# Side-chain requirements of a minibinder against colicin type 7

A strand-borne tryptophan, met by several binder side chains at once, was the most distinctive residue of the site examined on colicin type 7 (Cja) from Enterobacterales. Nearby lay a loop rich in prolines and aromatic residues, and a pair of arginines.

Target sequence: MNTVQAWAAPLFWGPWVNLRGHTGSSVYTVSFETESTAPSSFDVEIEYATETHMQLVYTQGPGEFQISNNNGTGTDRIRFKSHTVGQVIKVNF

Starting sequence of the 90-residue helical binder: MTVRELRNEILKLHEQFKEVLSPEFVKNMTVSDVDEFEEDFEDFMDKARKKAKKIGKGSKEAKELEKLMDRIIKEMKKYFKEAREWLRNQ

A model of the two together, with the target as the first chain:
């Protein structure tokens, strides 16, 4: 399991953070949580190595989803946009 | 929103921008990721400047805020350059 910090920028996308690299089909779980008990409403965007995107909307608390990549070489990446204030997000994968 | 409030938000964001360009965050990026983030920063600051002009209507406070934004942009170019250099030396 890897843990990295990402930034959910206020009302704009924070920088991309690399997730798992792979050379073919891969399945893994990504979870993310705030380090604060403050309200956390944010958008999440995932870009797969195949340049396919997935976007999620969260209103509170930690989130979890499974990445399933059938065929691709490269590194998936994730970024966050806060609907309110800027905040750090802990990302586990 | 007032010009003073916008200034306070810009100053807060400036500190956050510097933090996310520190090695602790940058180590999880590529040079290309830093380039993309710099583009996003520039777009954000352009929008902030337009907002300052709209709400300030030529006031002294608004002109001072725009000068502050110019200084922040210039300083942040150095931080982006340093982040890329740090990554290349890893």
């Amino acid at each position: 399991m890897n843990t990295v910090q990402a930034w959910a920028a206020p009302l704009f996308w924070g920088p991309w953070v690399n997730l798992r690299g792979h050379t073919g089909s891969s399945v893994y779980t990504v979870s993310f949580e705030t380090e604060s008990t403050a309200p956390s409403s944010f958008d999440v965007e995932i870009e797969y190595a195949t340049e396919t995107h997935m976007q999620l909307v969260y209103t509170q608390g930690p989130g979890e989803f499974q990445i399933s990549n059938n065929n691709g070489t490269g590194t998936d990446r994730i970024r966050f946009k806060s609907h309110t204030v800027g905040q750090v997000i802990k990302v586990n994968f | 929103m007032t010009v003073r409030e916008l200034r306070n938000e810009i100053l807060k964001l400036h500190e956050q921008f510097k933090e996310v360009l520190s090695p602790e965050f940058v180590k999880n990026m590529t040079v290309s990721d830093v380039d993309e983030f710099e583009e996003d920063f520039e777009d954000f600051m352009d929008k902030a400047r337009k907002k300052a002009k709209k709400i300030g209507k030529g006031s002294k406070e608004a002109k001072e805020l725009e000068k502050l934004m110019d200084r922040i942009i210039k300083e942040m170019k150095k931080y982006f350059k340093e982040a890329r250099e740090w990554l290349r030396n890893q």

All structures and binding effects were calculated and remain to be confirmed by experiment.

## Trial 1. Position 37

The binder's phenylalanine 37, which lay in helix 3 against target Trp7 and Pro15, was changed to lysine. Computationally, this variant bound less well than the starting design. It could not be placed reliably on the target, probably because a charged amine suited this nonpolar surface poorly.

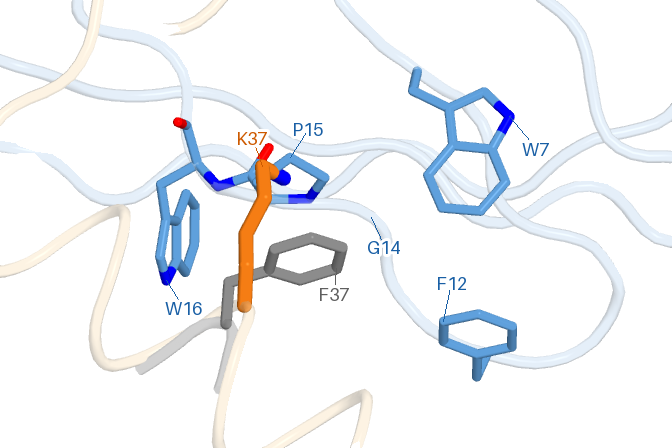
Phenylalanine 37 (gray) to lysine (orange), overlaid on the earlier pose, with target residues including Trp7 and Pro15 in blue. Here and below, any dashes link polar atoms that lie close in one sampled model; some don't hold up in repeat predictions, and the text doesn't count them.

## Trial 2. Positions 36 and 40

Glutamate 36 to isoleucine was combined with aspartate 40 to glutamine in helix 3. The glutamate had hydrogen-bonded to target Trp16, and the acids had formed salt bridges with target Arg77 and Arg79, respectively. With both changes in place, the binder was predicted to underperform the starting design. No dependable pose emerged, plausibly because the arginines had lost their charge partners.

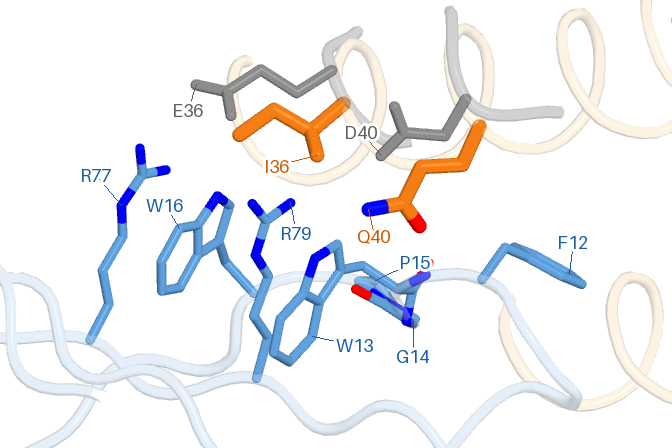
Glutamate 36 to isoleucine and aspartate 40 to glutamine, overlaid on the earlier pose, with target Trp16, Arg77 and Arg79.

## Trial 3. Positions 29 and 44

Methionine 29 to tyrosine altered a loop contact with target Pro15, and phenylalanine 44 to methionine altered a helix 3 contact with target Phe12. The pair seemed to hurt modelled binding. The resulting complex was too uncertain to show which change was responsible.

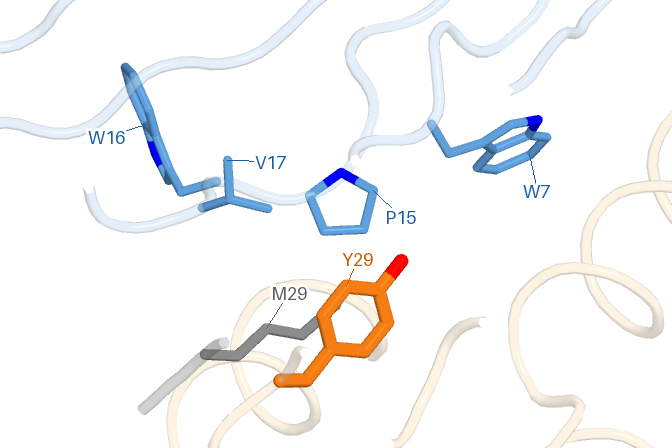
Methionine 29 to tyrosine, with target Trp7, Pro15, Trp16 and Val17.

## Trial 4. Position 37

Phenylalanine 37 to tyrosine added a hydroxyl to the ring facing target Trp7 and Pro15. In its presence, predicted binding fell below that of the starting design, and the binder's placement was unresolved. Together with the lysine result, this suggested that the position tolerated polar groups poorly.

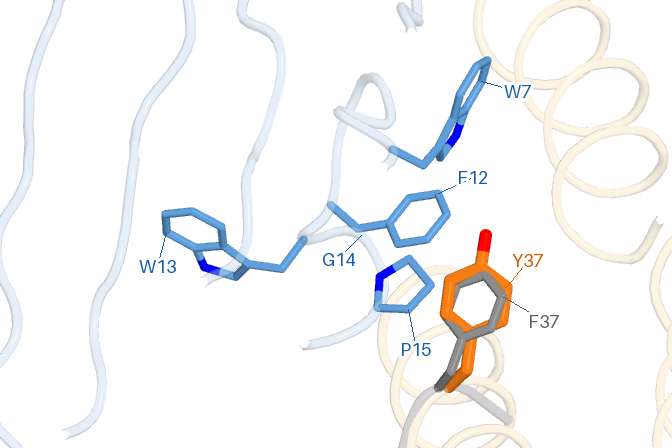
Phenylalanine 37 to tyrosine, with target Trp7, Gly14 and Pro15.

## Trial 5. Position 33

Aspartate 33 in helix 3, which touched target Trp16 and formed a salt bridge with target Arg77, was changed to serine. Computationally, this binder compared very favorably with the starting design, and the change was carried forward.

Serine gave up the salt bridge but stayed against Trp16 and hydrogen-bonded to its backbone, while binder Leu13 gained contact with target Trp7. A small, neutral side chain may have let the helix settle against the target loop without the cost of desolvating a carboxylate.

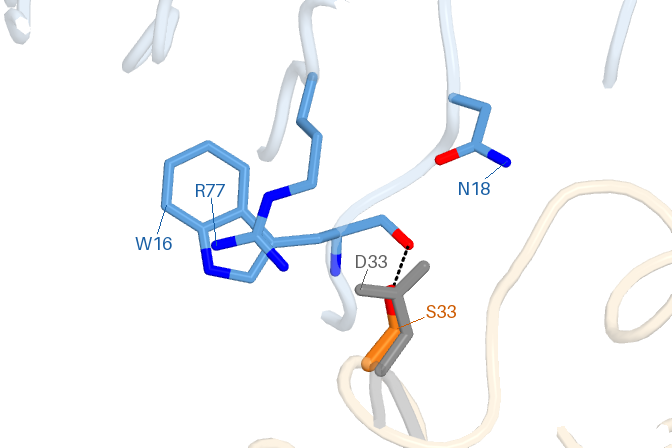
Aspartate 33 to serine, with target Trp16, Asn18 and Arg77.

## Trial 6. Positions 25 and 44

Phenylalanine 25 to tryptophan enlarged a helix 2 ring resting on target Gln5, Ala6 and Val88, while phenylalanine 44 to serine removed a ring beside target Phe12. So altered, the binder was predicted to fall far short of the best design so far. Both positions kept their partners, and the tryptophan also reached target Trp7, so the contacts did not explain the loss. Crowding at 25 or poorer nonpolar coverage at 44 may have contributed.

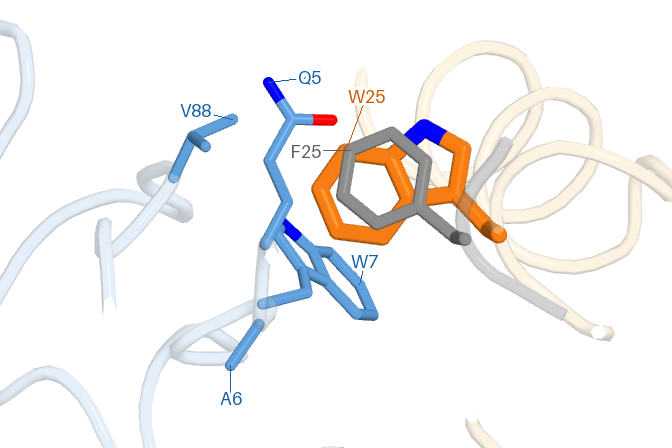
Phenylalanine 25 to tryptophan, with target Gln5, Ala6, Trp7 and Val88.

## Trial 7. Positions 33 and 36

Serine 33 to tyrosine accompanied glutamate 36 to aspartate. Both original residues had hydrogen-bonded to target Trp16, and the glutamate had paired with target Arg77. The combination seemed to hurt computed binding severely, leaving no credible pose. Tyrosine may have been too bulky, or aspartate too short to reach the glutamate's partners.

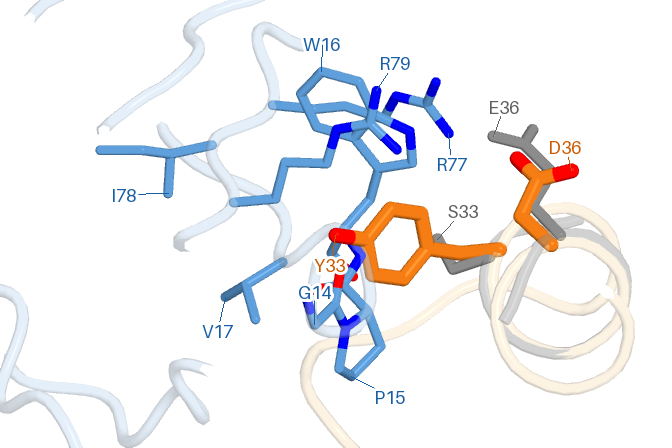
Serine 33 to tyrosine and glutamate 36 to aspartate, overlaid on the earlier pose, with target Trp16 and Arg77.

## Trial 8. Positions 13 and 76

Leucine 13 to valine shortened a helix 1 residue touching target Trp7 and Pro10, while methionine 76 to leucine affected a helix 4 residue without persistent target contact. With these changes, modelled binding appeared weaker than in the best design so far. Valine only grazed target Pro10 and Phe12, although binder Phe41 gained contact with the latter. The lost reach to Trp7 was a likely cause, but an effect of position 76 could not be excluded.

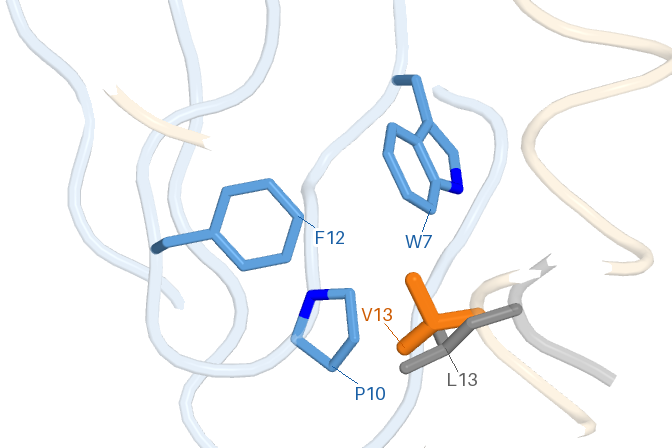
Leucine 13 to valine, with target Trp7, Pro10 and Phe12.

## Trial 9. Positions 16 and 36

Glutamine 16 to valine replaced a helix 1 residue that touched target Trp7 and hydrogen-bonded to the backbone of target Gly86. Alongside it, glutamate 36 to glutamine neutralized the partner of target Trp16 and Arg77. Computationally, the variant bound far less favorably than the best design so far, and its position was uncertain. Loss of the salt bridge was a plausible cause, though the valine could also have mattered.

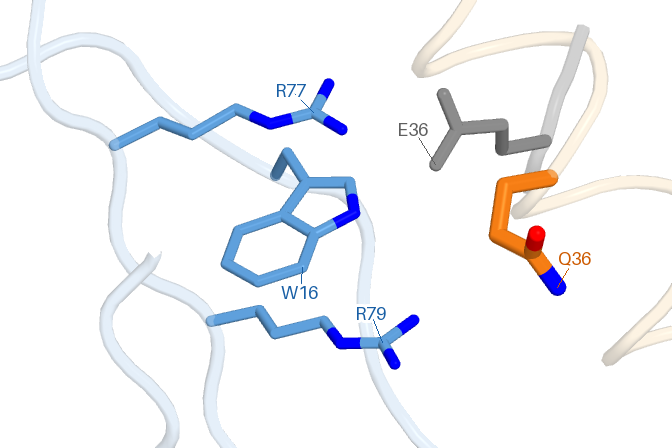
Glutamate 36 to glutamine, with target Trp16, Arg77 and Arg79.

## Trial 10. Positions 24 and 30

Glutamate 24 to lysine, in helix 2 against target Gln5, was paired with threonine 30 to serine, in a loop brushing target Asn18. With both in place, the binder was predicted to outbind the best design so far, and both were kept. Lysine made only glancing contact with Gln5, as did serine with Asn18, so the contacts left the gain unexplained.

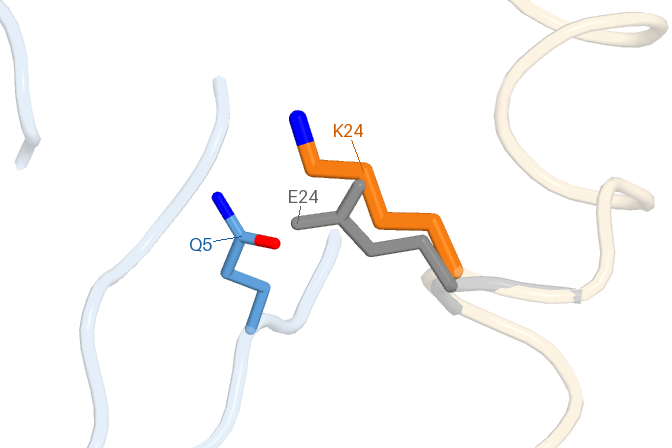
Glutamate 24 to lysine, with target Gln5.

## Trial 11. Positions 13 and 30

Leucine 13 to methionine, beside target Trp7 and Pro10, accompanied the reversal of serine 30 to threonine near target Asn18. The pair seemed to hurt predicted binding greatly relative to the best design so far. Methionine kept leucine's partners and added target Phe12, and threonine still skimmed Asn18. However, binder Ser33 lost its hydrogen bond to target Trp16, and binder Asp40 its salt bridge to target Arg79, suggesting a shift in helix 3.

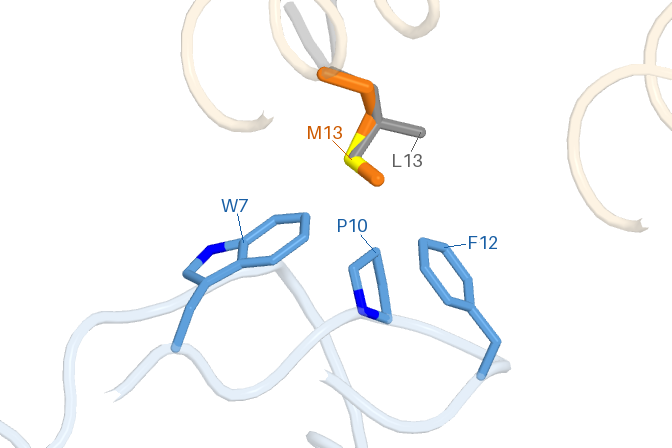
Leucine 13 to methionine, with target Trp7, Pro10 and Phe12.

## Trial 12. Positions 24 and 25

Lysine 24 to arginine was combined with phenylalanine 25 to valine. The lysine had scarcely reached target Gln5, whereas the ring had covered target Gln5, Ala6 and Val88. In their absence, computed binding appeared greatly diminished, with no reliable arrangement of the complex. Valine was perhaps too small to span that surface.

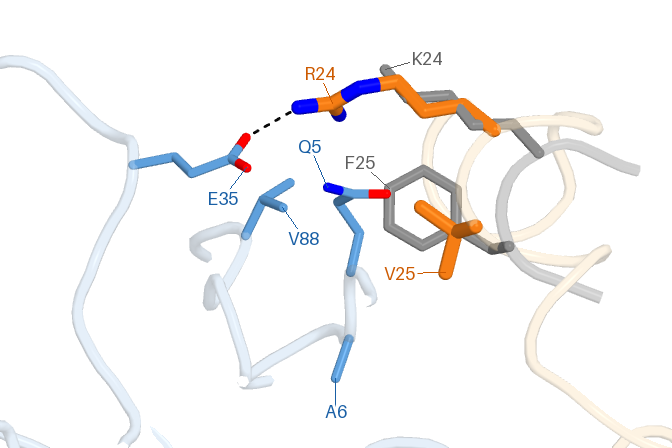
Lysine 24 to arginine and phenylalanine 25 to valine, with target Gln5, Ala6 and Val88.

## Trial 13. Position 28

Asparagine 28 in helix 2, which touched target Val4 and shared a backbone hydrogen bond with target Asn18, was changed to isoleucine. Computationally, this binder compared very unfavorably with the best design so far. Isoleucine merely brushed target Gln5, while binder Leu13 and Phe25 lost contact with target Trp7 and Val88, respectively. Branching close to the backbone may have disturbed the local fit.

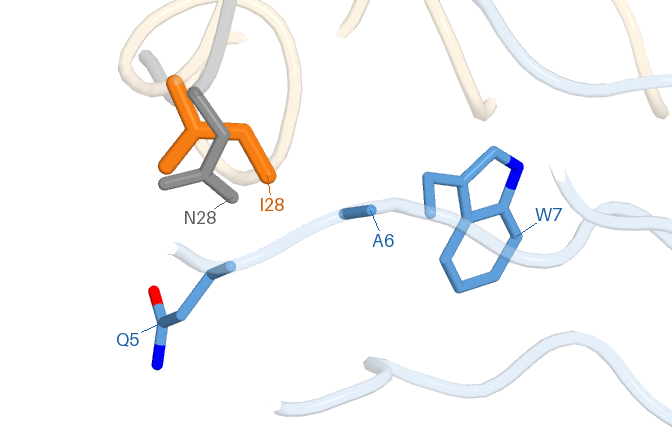
Asparagine 28 to isoleucine, with the earlier binder overlaid on the new pose beside target Gln5, Ala6 and Trp7.

## Trial 14. Positions 13 and 33

Leucine 13 to tyrosine enlarged the residue facing target Trp7 and Pro10, and serine 33 to valine replaced the hydroxyl bonded to the backbone of target Trp16. With these in place, the binder was predicted to trail the best design so far by a wide margin. No trustworthy pose was found, and excess bulk at either position could have been responsible.

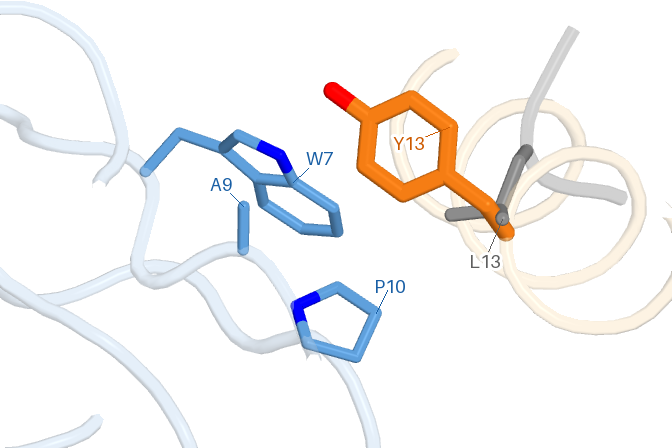
Leucine 13 to tyrosine, with target Trp7, Ala9 and Pro10.

## Trial 15. Positions 16 and 17

Glutamine 16 to glutamate and phenylalanine 17 to methionine altered helix 1 neighbors that both touched target Trp7, the ring also reaching target Phe12. The pair seemed to help predicted binding relative to the best design so far and was retained.

Both new residues lay against Trp7. Position 17 no longer reached Phe12, but binder Leu13 and Phe41 now did. Flexible methionine may have let its neighbors close in, although its contribution could not be separated from the glutamate's.

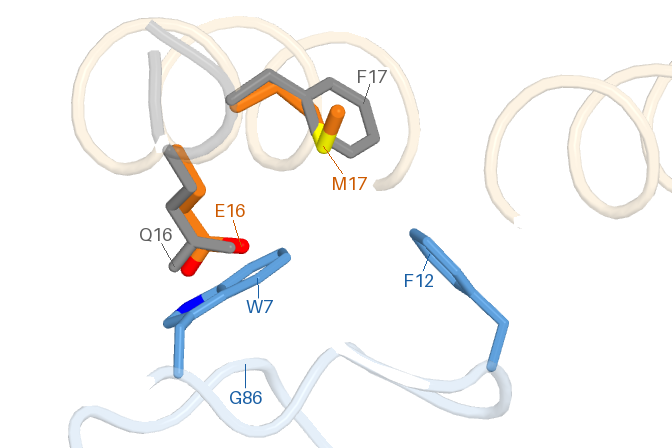
Glutamine 16 to glutamate and phenylalanine 17 to methionine, with target Trp7, Phe12 and Gly86.

## Trial 16. Positions 20 and 28

Valine 20 to phenylalanine, in helix 1 against target Trp7 and Pro15, accompanied asparagine 28 to isoleucine. The asparagine by then touched target Val4 and Val17 and hydrogen-bonded to the backbones of target Gln5 and Asn18. With both changes present, modelled binding appeared weaker than in the best design so far.

Phenylalanine exchanged Pro15 for target Val88, and isoleucine kept all but the Gln5 bond. Contacts formed elsewhere with target Leu11 and Phe12, but binder Phe25 left target Ala6 and binder Ser33 lost its hydrogen bond. Either change may have tilted the binder.

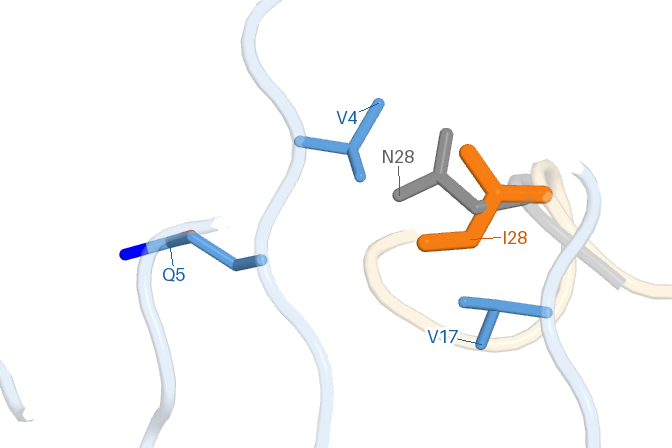
Asparagine 28 to isoleucine, with target Val4, Gln5 and Val17.

## Trial 17. Position 28

Asparagine 28, in contact with target Val4, Gln5, Val17 and Asn18, was changed to methionine. Computationally, the variant bound comparably to the best design so far and was not adopted. Methionine kept the Val4 contact and the Asn18 backbone bond, suggesting that an unbranched chain fitted more easily than isoleucine. Binder Ser33 lost its hydrogen bond without evident penalty, so serine's advantage may have owed more to size and neutrality.

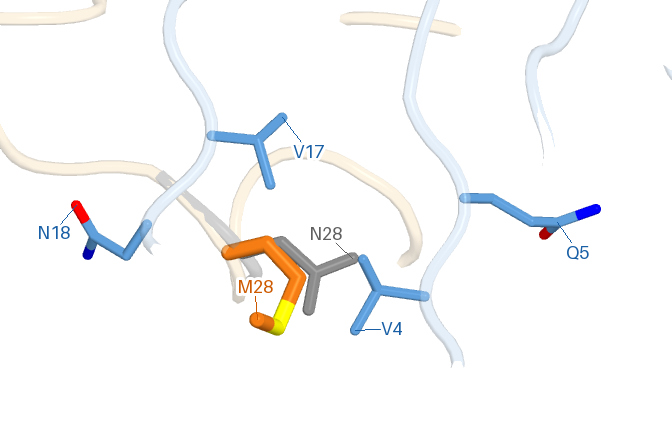
Asparagine 28 to methionine, with target Val4, Gln5, Val17 and Asn18.

## The final design and the target's preferences

The best design overall came from trial 15 and was predicted to bind far better than the start. It carried glutamine 16 to glutamate, phenylalanine 17 to methionine, glutamate 24 to lysine, threonine 30 to serine and aspartate 33 to serine, and its interface was modelled with confidence.

Final sequence: MTVRELRNEILKLHEEMKEVLSPKFVKNMSVSSVDEFEEDFEDFMDKARKKAKKIGKGSKEAKELEKLMDRIIKEMKKYFKEAREWLRNQ

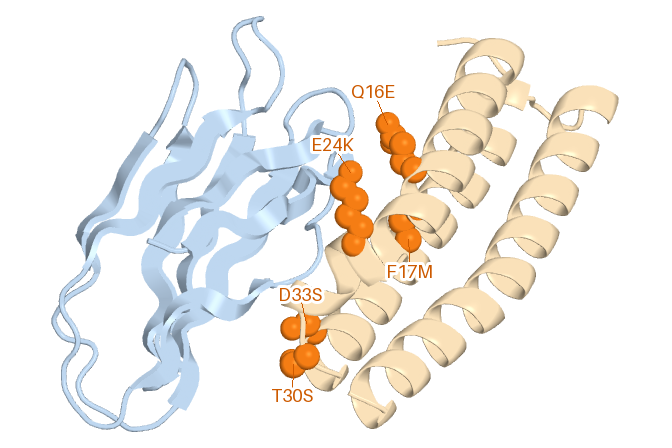
The final complex, with the target pale blue, the binder pale orange and side chains differing from the start as orange spheres.

The predictions favored a largely nonpolar surface around target Trp7, Pro10, Phe12 and Pro15, supplied by binder Leu13, Met17, Val20, Met29, Phe37, Phe41 and Phe44, with binder Glu16 also against Trp7. Along the target's strands, they favored phenylalanine at binder position 25 and asparagine or methionine at 28. Beside target Trp16, a small, neutral serine at 33 gave the only large gain, while the preferred designs kept binder Glu36 and Asp40 opposite target Arg77 and Arg79.

Single changes argued against lysine or tyrosine at 37, aspartate at 33 and isoleucine at 28. On the less direct evidence of paired changes, the predictions also favored keeping leucine at 13, preserving the acids at 36 and 40, and avoiding extra bulk at 20 and 33 or replacement of the phenylalanines at 25 and 44.